Designing a minibinder for a Trichoderma AA1-like domain-containing protein

The binder covers a stretch of beta strands and neighboring loops on the target, an AA1-like domain-containing protein from Trichoderma. Aromatic rings, prolines and alanines make much of this surface nonpolar, with polar and charged side chains among them.

Target sequence: MHFSAIIAAALTGLAVASPAHHFHDNQTAQIAYTYSNGTYTKPINVKVNSGTQKLPSTGIVTDVFVAPPFDGRHYVLTSCSFQAPTNKSLGAVSVRKPTTVPVHPPAAVGYVTCKSN

Starting binder, 78 residues: MDAFDELLEVLVEDPDEPDAKIEPKLEVLDNYVKKFSKEDRKKMYDRTVEYIKKAKSEKIKENLESAKMRVLRIIEND

Modelled complex:
């Protein structure tokens, strides 16, 4: 029973159940590109469940590193879909942990939409 | 396996991985470690040392040494 796990975790030390930082930090994935020319981006913060966000669209991307948001010490299952700068779909990935996902064939990426439960 | 172990696993899964793929992982690790207590960061440092001891290639060891130094720097700046 899924809400009985909530009861077991929440009934003891409700004040200590509050994390040191806010729940909105649980809503941010990090995404970084590796470009075909061997350069890379710093991690880009992507808000989950907030619709489509524009990402840097210069260069041809060979790999995307996706780090999902985490709640405490565990990552939250997160699905991210990617679009080219032309809005053509490049596909989607679901990740349970930080994962490097190849872009095949390599392409420019312009937009991302990430969703989590 | 806890979320930090998952980050360390990502650093060791490909011994031929170029720096362009490694550096974003180290930056994510840095952001992750900052979110925990000093006590937890010390555990993360020790866990990274355990991974270094098992490293089978010089490149993996180098990448893990970088992760270790990032954790240490965060501990020292707290």
């Amino acid at each position: 029973m899924h809400f009985s796990a909530i009861i077991a975790a929440a009934l003891t030390g409700l004040a200590v159940a509050s994390p040191a930082h806010h729940f909105h930090d649980n809503q941010t994935a990090q995404i970084a590109y590796t470009y075909s020319n061997g350069t890379y981006t710093k991690p880009i913060n992507v808000k989950v469940n907030s619709g489509t966000q524009k990402l840097p669209s210069t260069g041809i991307v060979t790999d995307v590193f996706v780090a999902p948001p985490f709640d405490g010490r565990h990552y939250v299952l997160t699905s991210c879909s990617f679009q080219a700068p032309t809005n053509k779909s490049l596909g989607a990935v679901s990740v349970r942990k930080p994962t490097t996902v190849p872009v095949h064939p390599p392409a420019a990426v312009g937009y991302v939409t990430c969703k989590s439960n | 396996m806890d979320a930090f172990d998952e980050l360390l696993e990502v650093l060791v899964e490909d011994p031929d991985e170029p720096d362009a793929k490694i550096e974003p992982k180290l930056e994510v690790l840095d952001n992750y470690v900052k979110k925990f207590s000093k006590e937890d960061r010390k555990k993360m440092y020790d866990r990274t040392v355990e991974y270094i001891k098992k490293a089978k290639s010089e490149k993996i060891k180098e990448n893990l040494e970088s992760a270790k130094m990032r954790v240490l720097r965060i501990i020292e700046n707290d």

At the start, binder helix 1 lies along target Y75, K97 and P98, while helix 2 crosses target Y40, F65 and F70. All structures and outcomes here are computed predictions, and none is confirmed by experiment. Each design makes swaps in the template, the best binder so far.

What follows from D2F/E6M/F36I, with one swap in helix 1 and two in loops?

Result: A large predicted loss. In the template, D2 and E6 form salt bridges with target R73 and K97, and F36 rests against target F70. The swaps remove two charges and a ring that meets the target, but the model cannot place the variant reliably, so no single cause stands out.

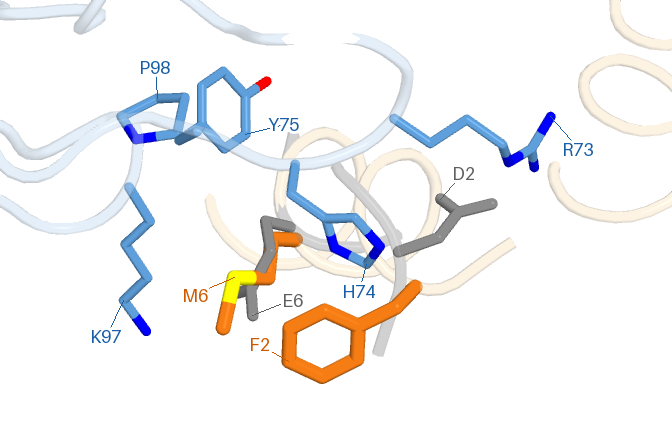
D2F and E6M overlaid on the earlier pose near target R73 and K97, with old side chains gray, new ones orange and target residues blue. Throughout, dashed lines are the polar contacts of just the one model drawn; the description keeps to bonds found in a majority of the models.

How does the binder fare with L7Q in helix 1 and A20T/K25Q in helix 2?

Result: It is far less likely to bind, by the model, and has no dependable pose. Originally L7 touches target P98, A20 meets target T34 and G38, and K25 lies on target F65. Polar glutamines may cover the proline and phenyl rings poorly.

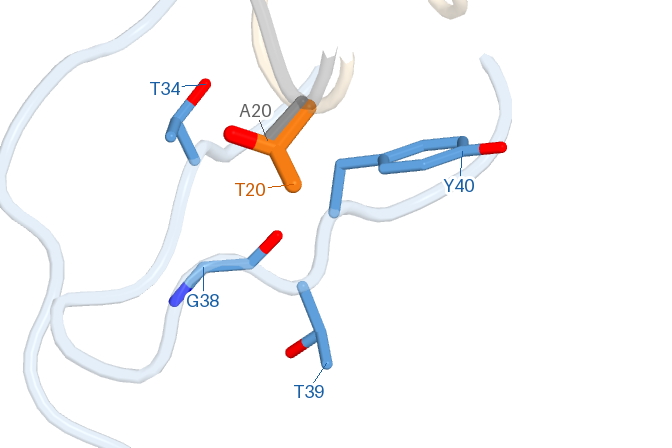
A20T overlaid on the earlier pose beside target T34, G38 and Y40.

What happens when E6M/K35F makes two charged helix positions nonpolar?

Result: Predicted affinity decreases sharply. The binder shifts, with position 6 trading its salt bridge to target K97 for contact with target Y75, and position 35 moving from target F70 to H24. Both new side chains find partners, so having a contact is no proof of improvement.

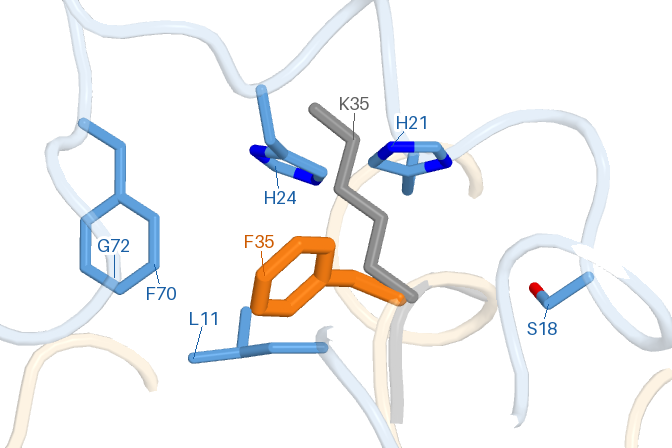
K35F near target H24 and F70, with the old binder overlaid on the new pose.

How does E6D/K21G/P24L, spanning helices 1 and 2, compare?

Result: It is a poorer predicted binder. L24 keeps proline's contacts with target A32 and Y40 and adds F65. However, D6 and G21 lose the salt bridges to target K97 and D63, and binder A20 lets go of target T34 and G38. These losses may outweigh any benefit from leucine.

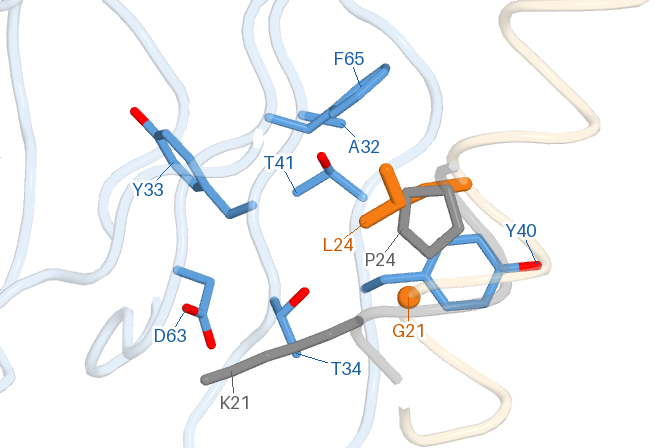
P24L and K21G among target A32, Y40, D63 and F65.

What does D2E/V28E do, placing glutamates near the N-terminus and in helix 2?

Result: The pair is predicted to be very damaging, and no trustworthy complex emerges. D2E retains the charge that pairs with target R73. V28E is the likelier culprit, since it puts a charge where valine nestles among target Q30, P43, F65 and A67, a mostly nonpolar site.

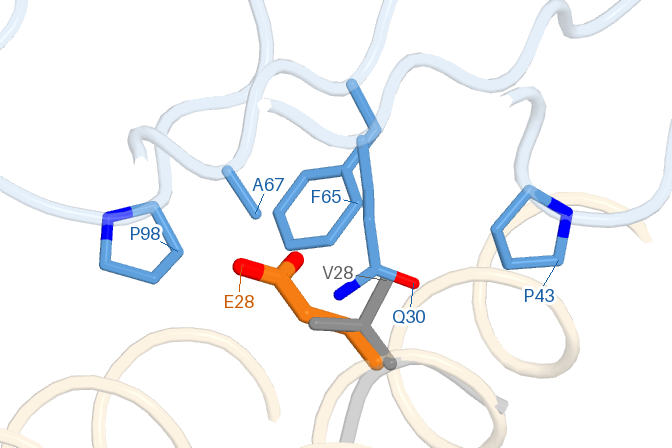
V28E overlaid on the earlier pose among target Q30, P43, F65 and A67.

What comes of D2I/A20Y, in the N-terminal loop and early in helix 2?

Result: The swaps are predicted to be tolerated, with about no change. I2 gives up the salt bridge to target R73, while Y20 touches target T34 and G38 without the backbone hydrogen bond of A20. Neither polar link appears essential.

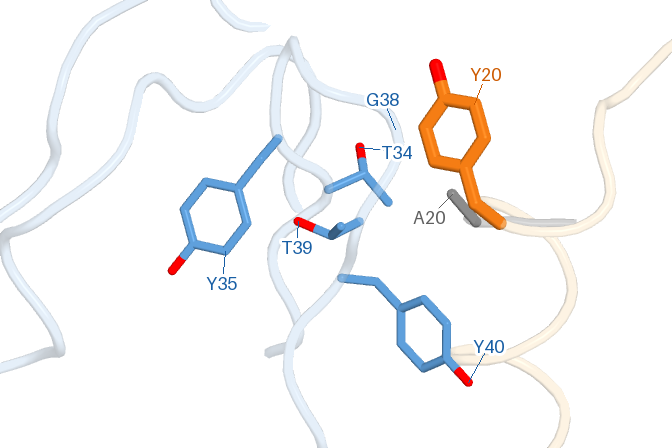
A20Y beside target T34, G38 and Y40.

How do the adjacent helix 2 swaps A20G/K21R perform?

Result: Predicted affinity stays about level. G20 keeps the backbone hydrogen bond to target T34, and R21 keeps the salt bridge to target D63, as its positive charge allows. Contacts lost with target G38 and P98 seem to cost little. The starting design remains the template.

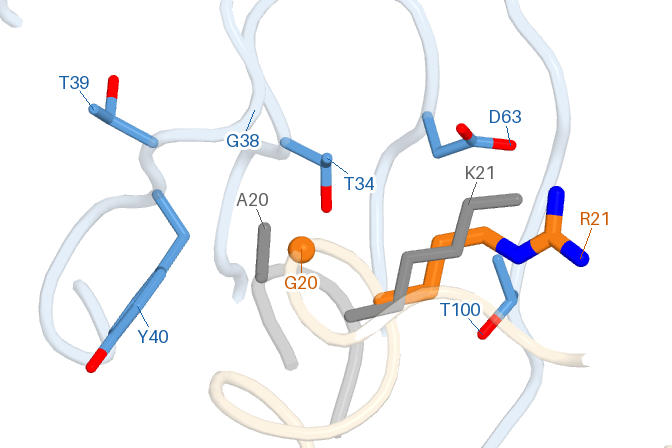
A20G and K21R near target T34 and D63.

What is the effect of P24I/K43E, in helices 2 and 3?

Result: A predicted gain, and this design becomes the template. I24 reaches target F65 as well as A32 and Y40, and E43 forms a salt bridge with target R73 where lysine had no steady partner. Binder A20 loses target T34 and G38. Fuller nonpolar packing, the new charge pair or both could explain the gain.

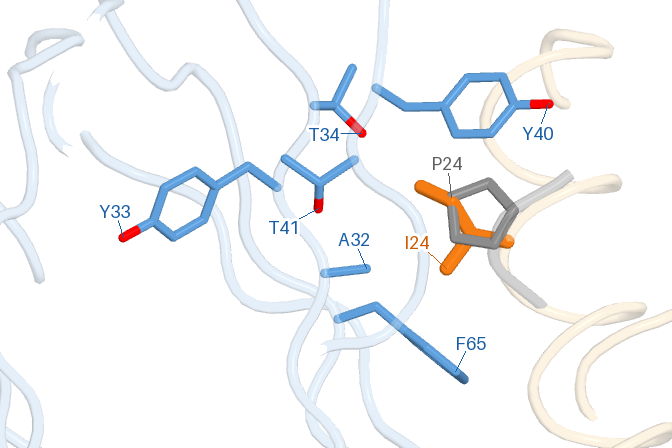
P24I among target A32, Y40 and F65.

How does F4L/E6V in helix 1 turn out?

Result: Predicted affinity increases, and both swaps are carried forward. F4 only grazes target R73, and L4 has no steady partner. V6 touches target Y75 and K97, as E6 does in the template. Nearby, binder D2 and A3 release target R73, while A3, L7 and Y32 gain target F70, Y75 and A67, respectively. The smaller side chains may let the helix settle onto the aromatic patch.

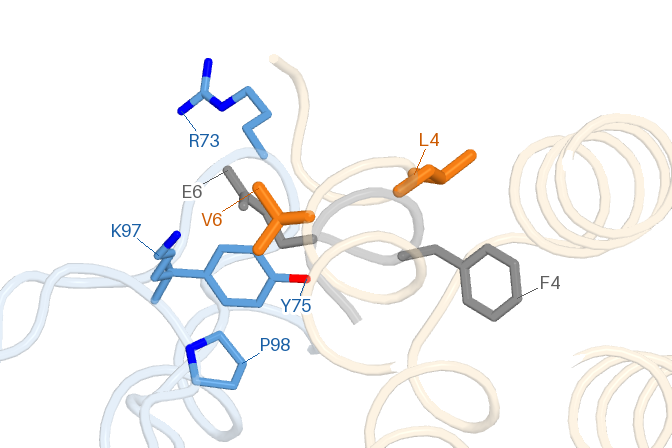
E6V and F4L near target R73, Y75 and K97.

Where does E23I/K25H in helix 2 lead?

Result: To a much poorer predicted binder. I23 loses glutamate's contact with target Y40, although H25 still meets target F65. The binder shifts and A3 leaves target Y75. New links, including a salt bridge from binder E13 to target K97, apparently fail to compensate.

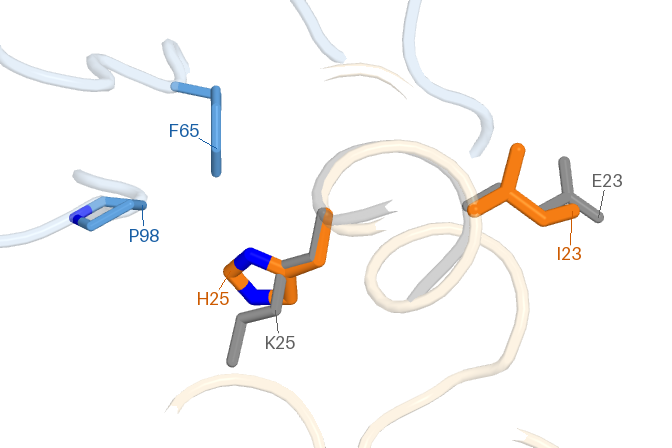
K25H and E23I with target F65 and P98, the old binder overlaid on the new pose.

What does the model make of A3V/E27G/K35R, across helices 1 and 2?

Result: A large predicted loss. V3 keeps target F70 but loses the packing and backbone hydrogen bond with target Y75, which binder L7 also leaves. G27 retains only a trace of the contact with target P43, and position 35 moves from target D25 to F23. Glycine may also weaken the helix, but the effects cannot be separated.

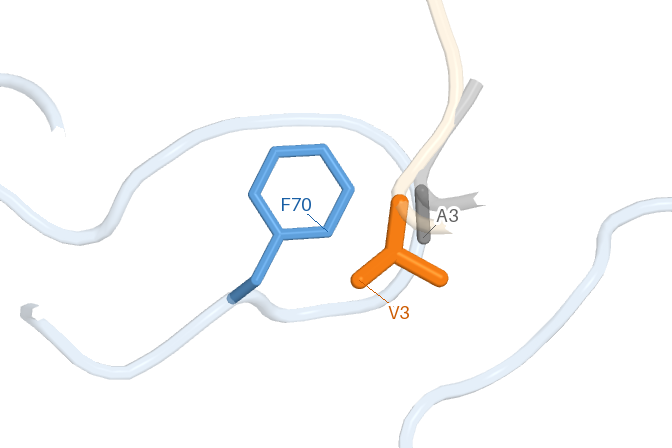
A3V beside target F70, with the old binder overlaid on the new pose.

How does the binder respond to A20G/V28P, both in helix 2?

Result: It is much less likely to bind, by the model, which finds no convincing placement. In the template, A20 touches target Y40 and V28 fills the site around target P43 and F65. Since G20 was tolerated earlier, suspicion falls on proline, which interrupts a helix's hydrogen bonding.

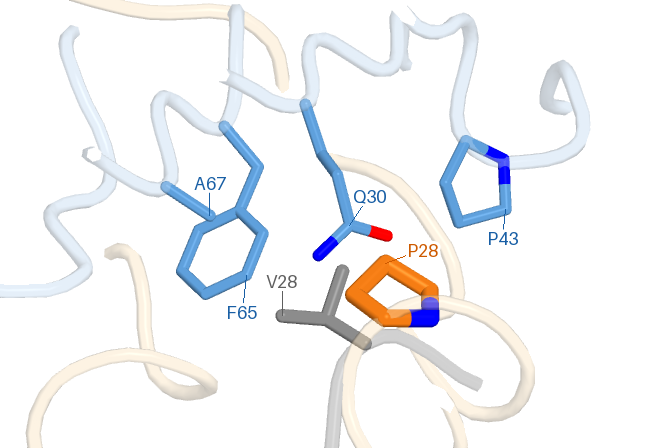
V28P overlaid on the earlier pose among target Q30, P43, F65 and A67.

What about V28L/K35R, in the same helix?

Result: Predicted affinity decreases steeply, and the pose becomes uncertain. Leucine may fit poorly where the compact valine sits between target Q30, P43, F65 and A67. R35, replacing a lysine that touches target D25, also appears in an earlier large loss and could contribute.

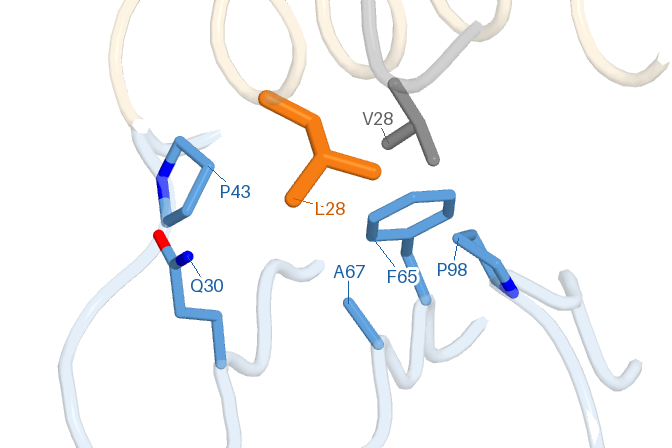
V28L among target Q30, P43, F65 and A67.

What happens with D40E/K42L/T48I, all in helix 3?

Result: This is a better predicted binder and the new template. None of the old residues touches the target steadily, and of the new ones only E40 brushes target G72. The contacts do not explain the gain, though an effect on the binder's own fold is possible.

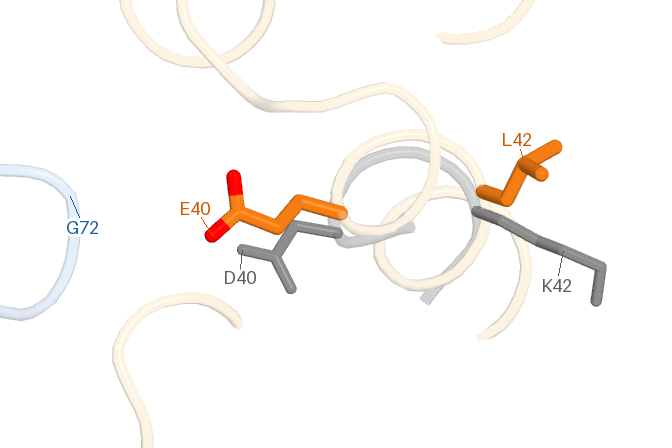
Binder swaps D40E and K42L with target G72.

How does V6I/V12A in helix 1 compare with this template?

Result: It is predicted to be strongly damaging. I6 keeps valine's partners, target Y75 and K97, and position 12 stays off the interface. Yet binder D2 and A3 return to target R73, A3 loses target F70 and its hydrogen bond to Y75, and binder V10 leaves target F65. Helix 1 seems to sit less well.

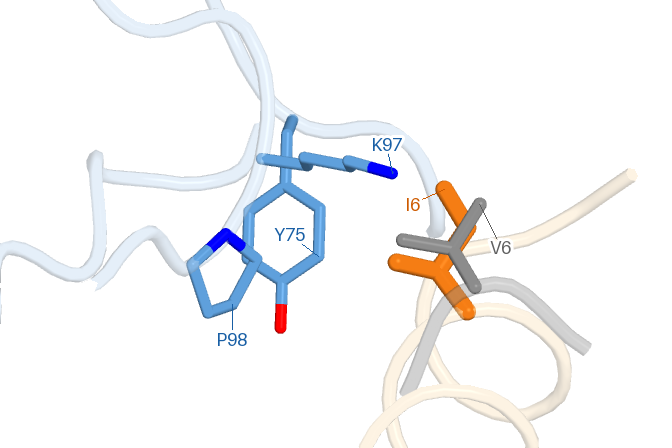
V6I near target Y75, K97 and P98.

What follows from E9D/V12A/D30E, in helices 1 and 2?

Result: Another large predicted loss. None of these positions holds a target contact before or after, but binder A3 again trades target F70 and the Y75 hydrogen bond for R73, and binder V10 again leaves target F65. The shared V12A suggests that valine supports helix 1 indirectly.

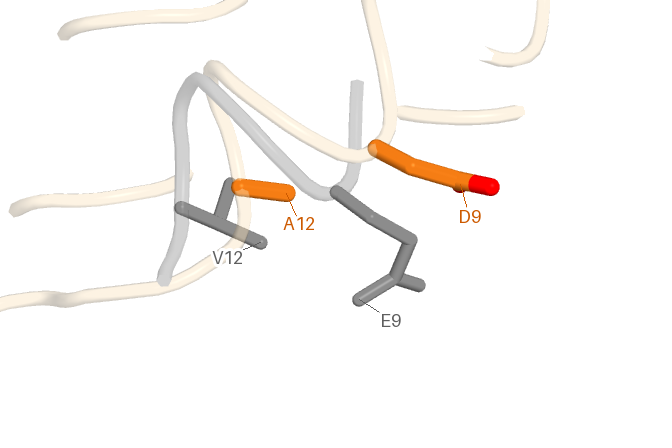
E9D and V12A, with no target residue close enough to draw.

What does A3V/L7A do, one turn apart in helix 1?

Result: The design is a far poorer predicted binder. V3 keeps alanine's contacts and adds target H21, while the shortened A7 scarcely reaches target Y75. Binder V10 loses target F65, and binder E27 loses its salt bridge to target K42. Removing leucine's bulk may loosen the interface, though V3 could share the blame.

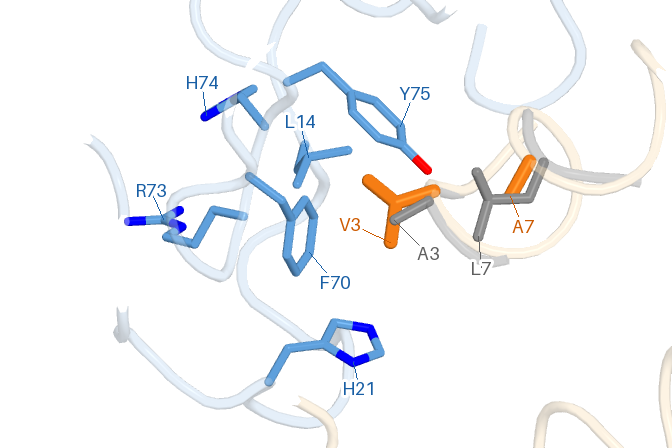
A3V and L7A near target H21, F70 and Y75, with the old binder overlaid on the new pose.

How does V12A/M44Q, in helices 1 and 3, fare?

Result: Predicted affinity decreases greatly. Neither position engages the target in either form, but binder A3 again moves from target F70 toward R73, and binder L7 slips from target Y75 to P98. Every design with V12A shows a large predicted loss, which implicates it, although it is never tested alone.

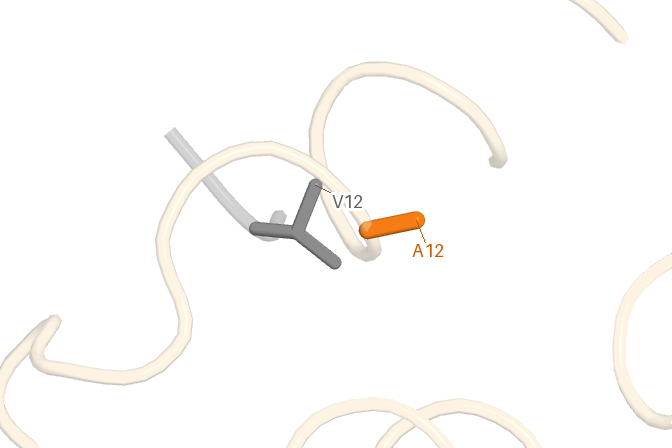
V12A, with no target residue within drawing distance.

What is the outcome of V6I/E9D in helix 1 with R41Q in helix 3?

Result: A predicted loss. I6 still meets target Y75 and K97, and positions 9 and 41 remain without steady partners. Binder A3, L7 and Y32 lose target F70, Y75 and A67, the contacts gained with F4L/E6V, despite new ones to target R73, P98 and T100. The bulkier isoleucine may nudge the helix aside.

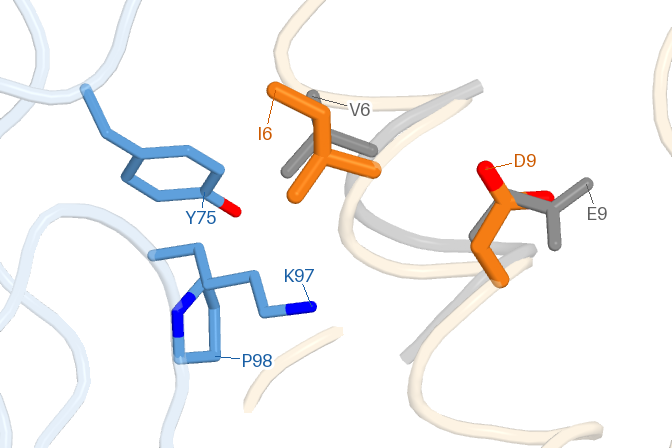
V6I and E9D with target Y75, K97 and P98, the old binder overlaid on the new pose.

The best design overall carries F4L/E6V/P24I/D40E/K42L/K43E/T48I. It is a far better predicted binder than the start, with a confidently modelled interface.

Final sequence: MDALDVLLEVLVEDPDEPDAKIEIKLEVLDNYVKKFSKEERLEMYDRIVEYIKKAKSEKIKENLESAKMRVLRIIEND

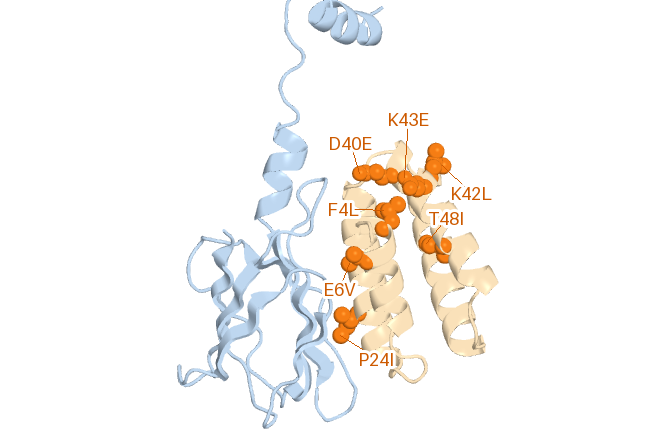
The final complex, with the target pale blue, the binder pale orange and side chains that differ from the start as orange spheres.

The predictions favor a closely fitted nonpolar center on helix 2, with binder I24 against target A32, Y40 and F65, and binder V28 among target Q30, P43, F65 and A67. Aromatic Y32 and F36 on the binder cover target F70. On helix 1, they favor small A3, compact V6 and larger L7 around target Y75, with V10 on target F65. Around this center, binder K21 and E27 pair with target D63 and K42, and binder N31 hydrogen bonds to target Q30. Arginine is tolerated at binder position 21, and positions 2 and 20 appear fairly permissive.

Because swaps come in groups, the cautions are inferences. The predictions disfavor charge, proline or extra bulk at binder position 28, enlarging A3 or V6, making L7 small or polar, putting glycine at 21 or 27, and the pair E23I/K25H. They also favor keeping K35 at the interface and V12 away from it, where it seems to help helix 1 sit against the target.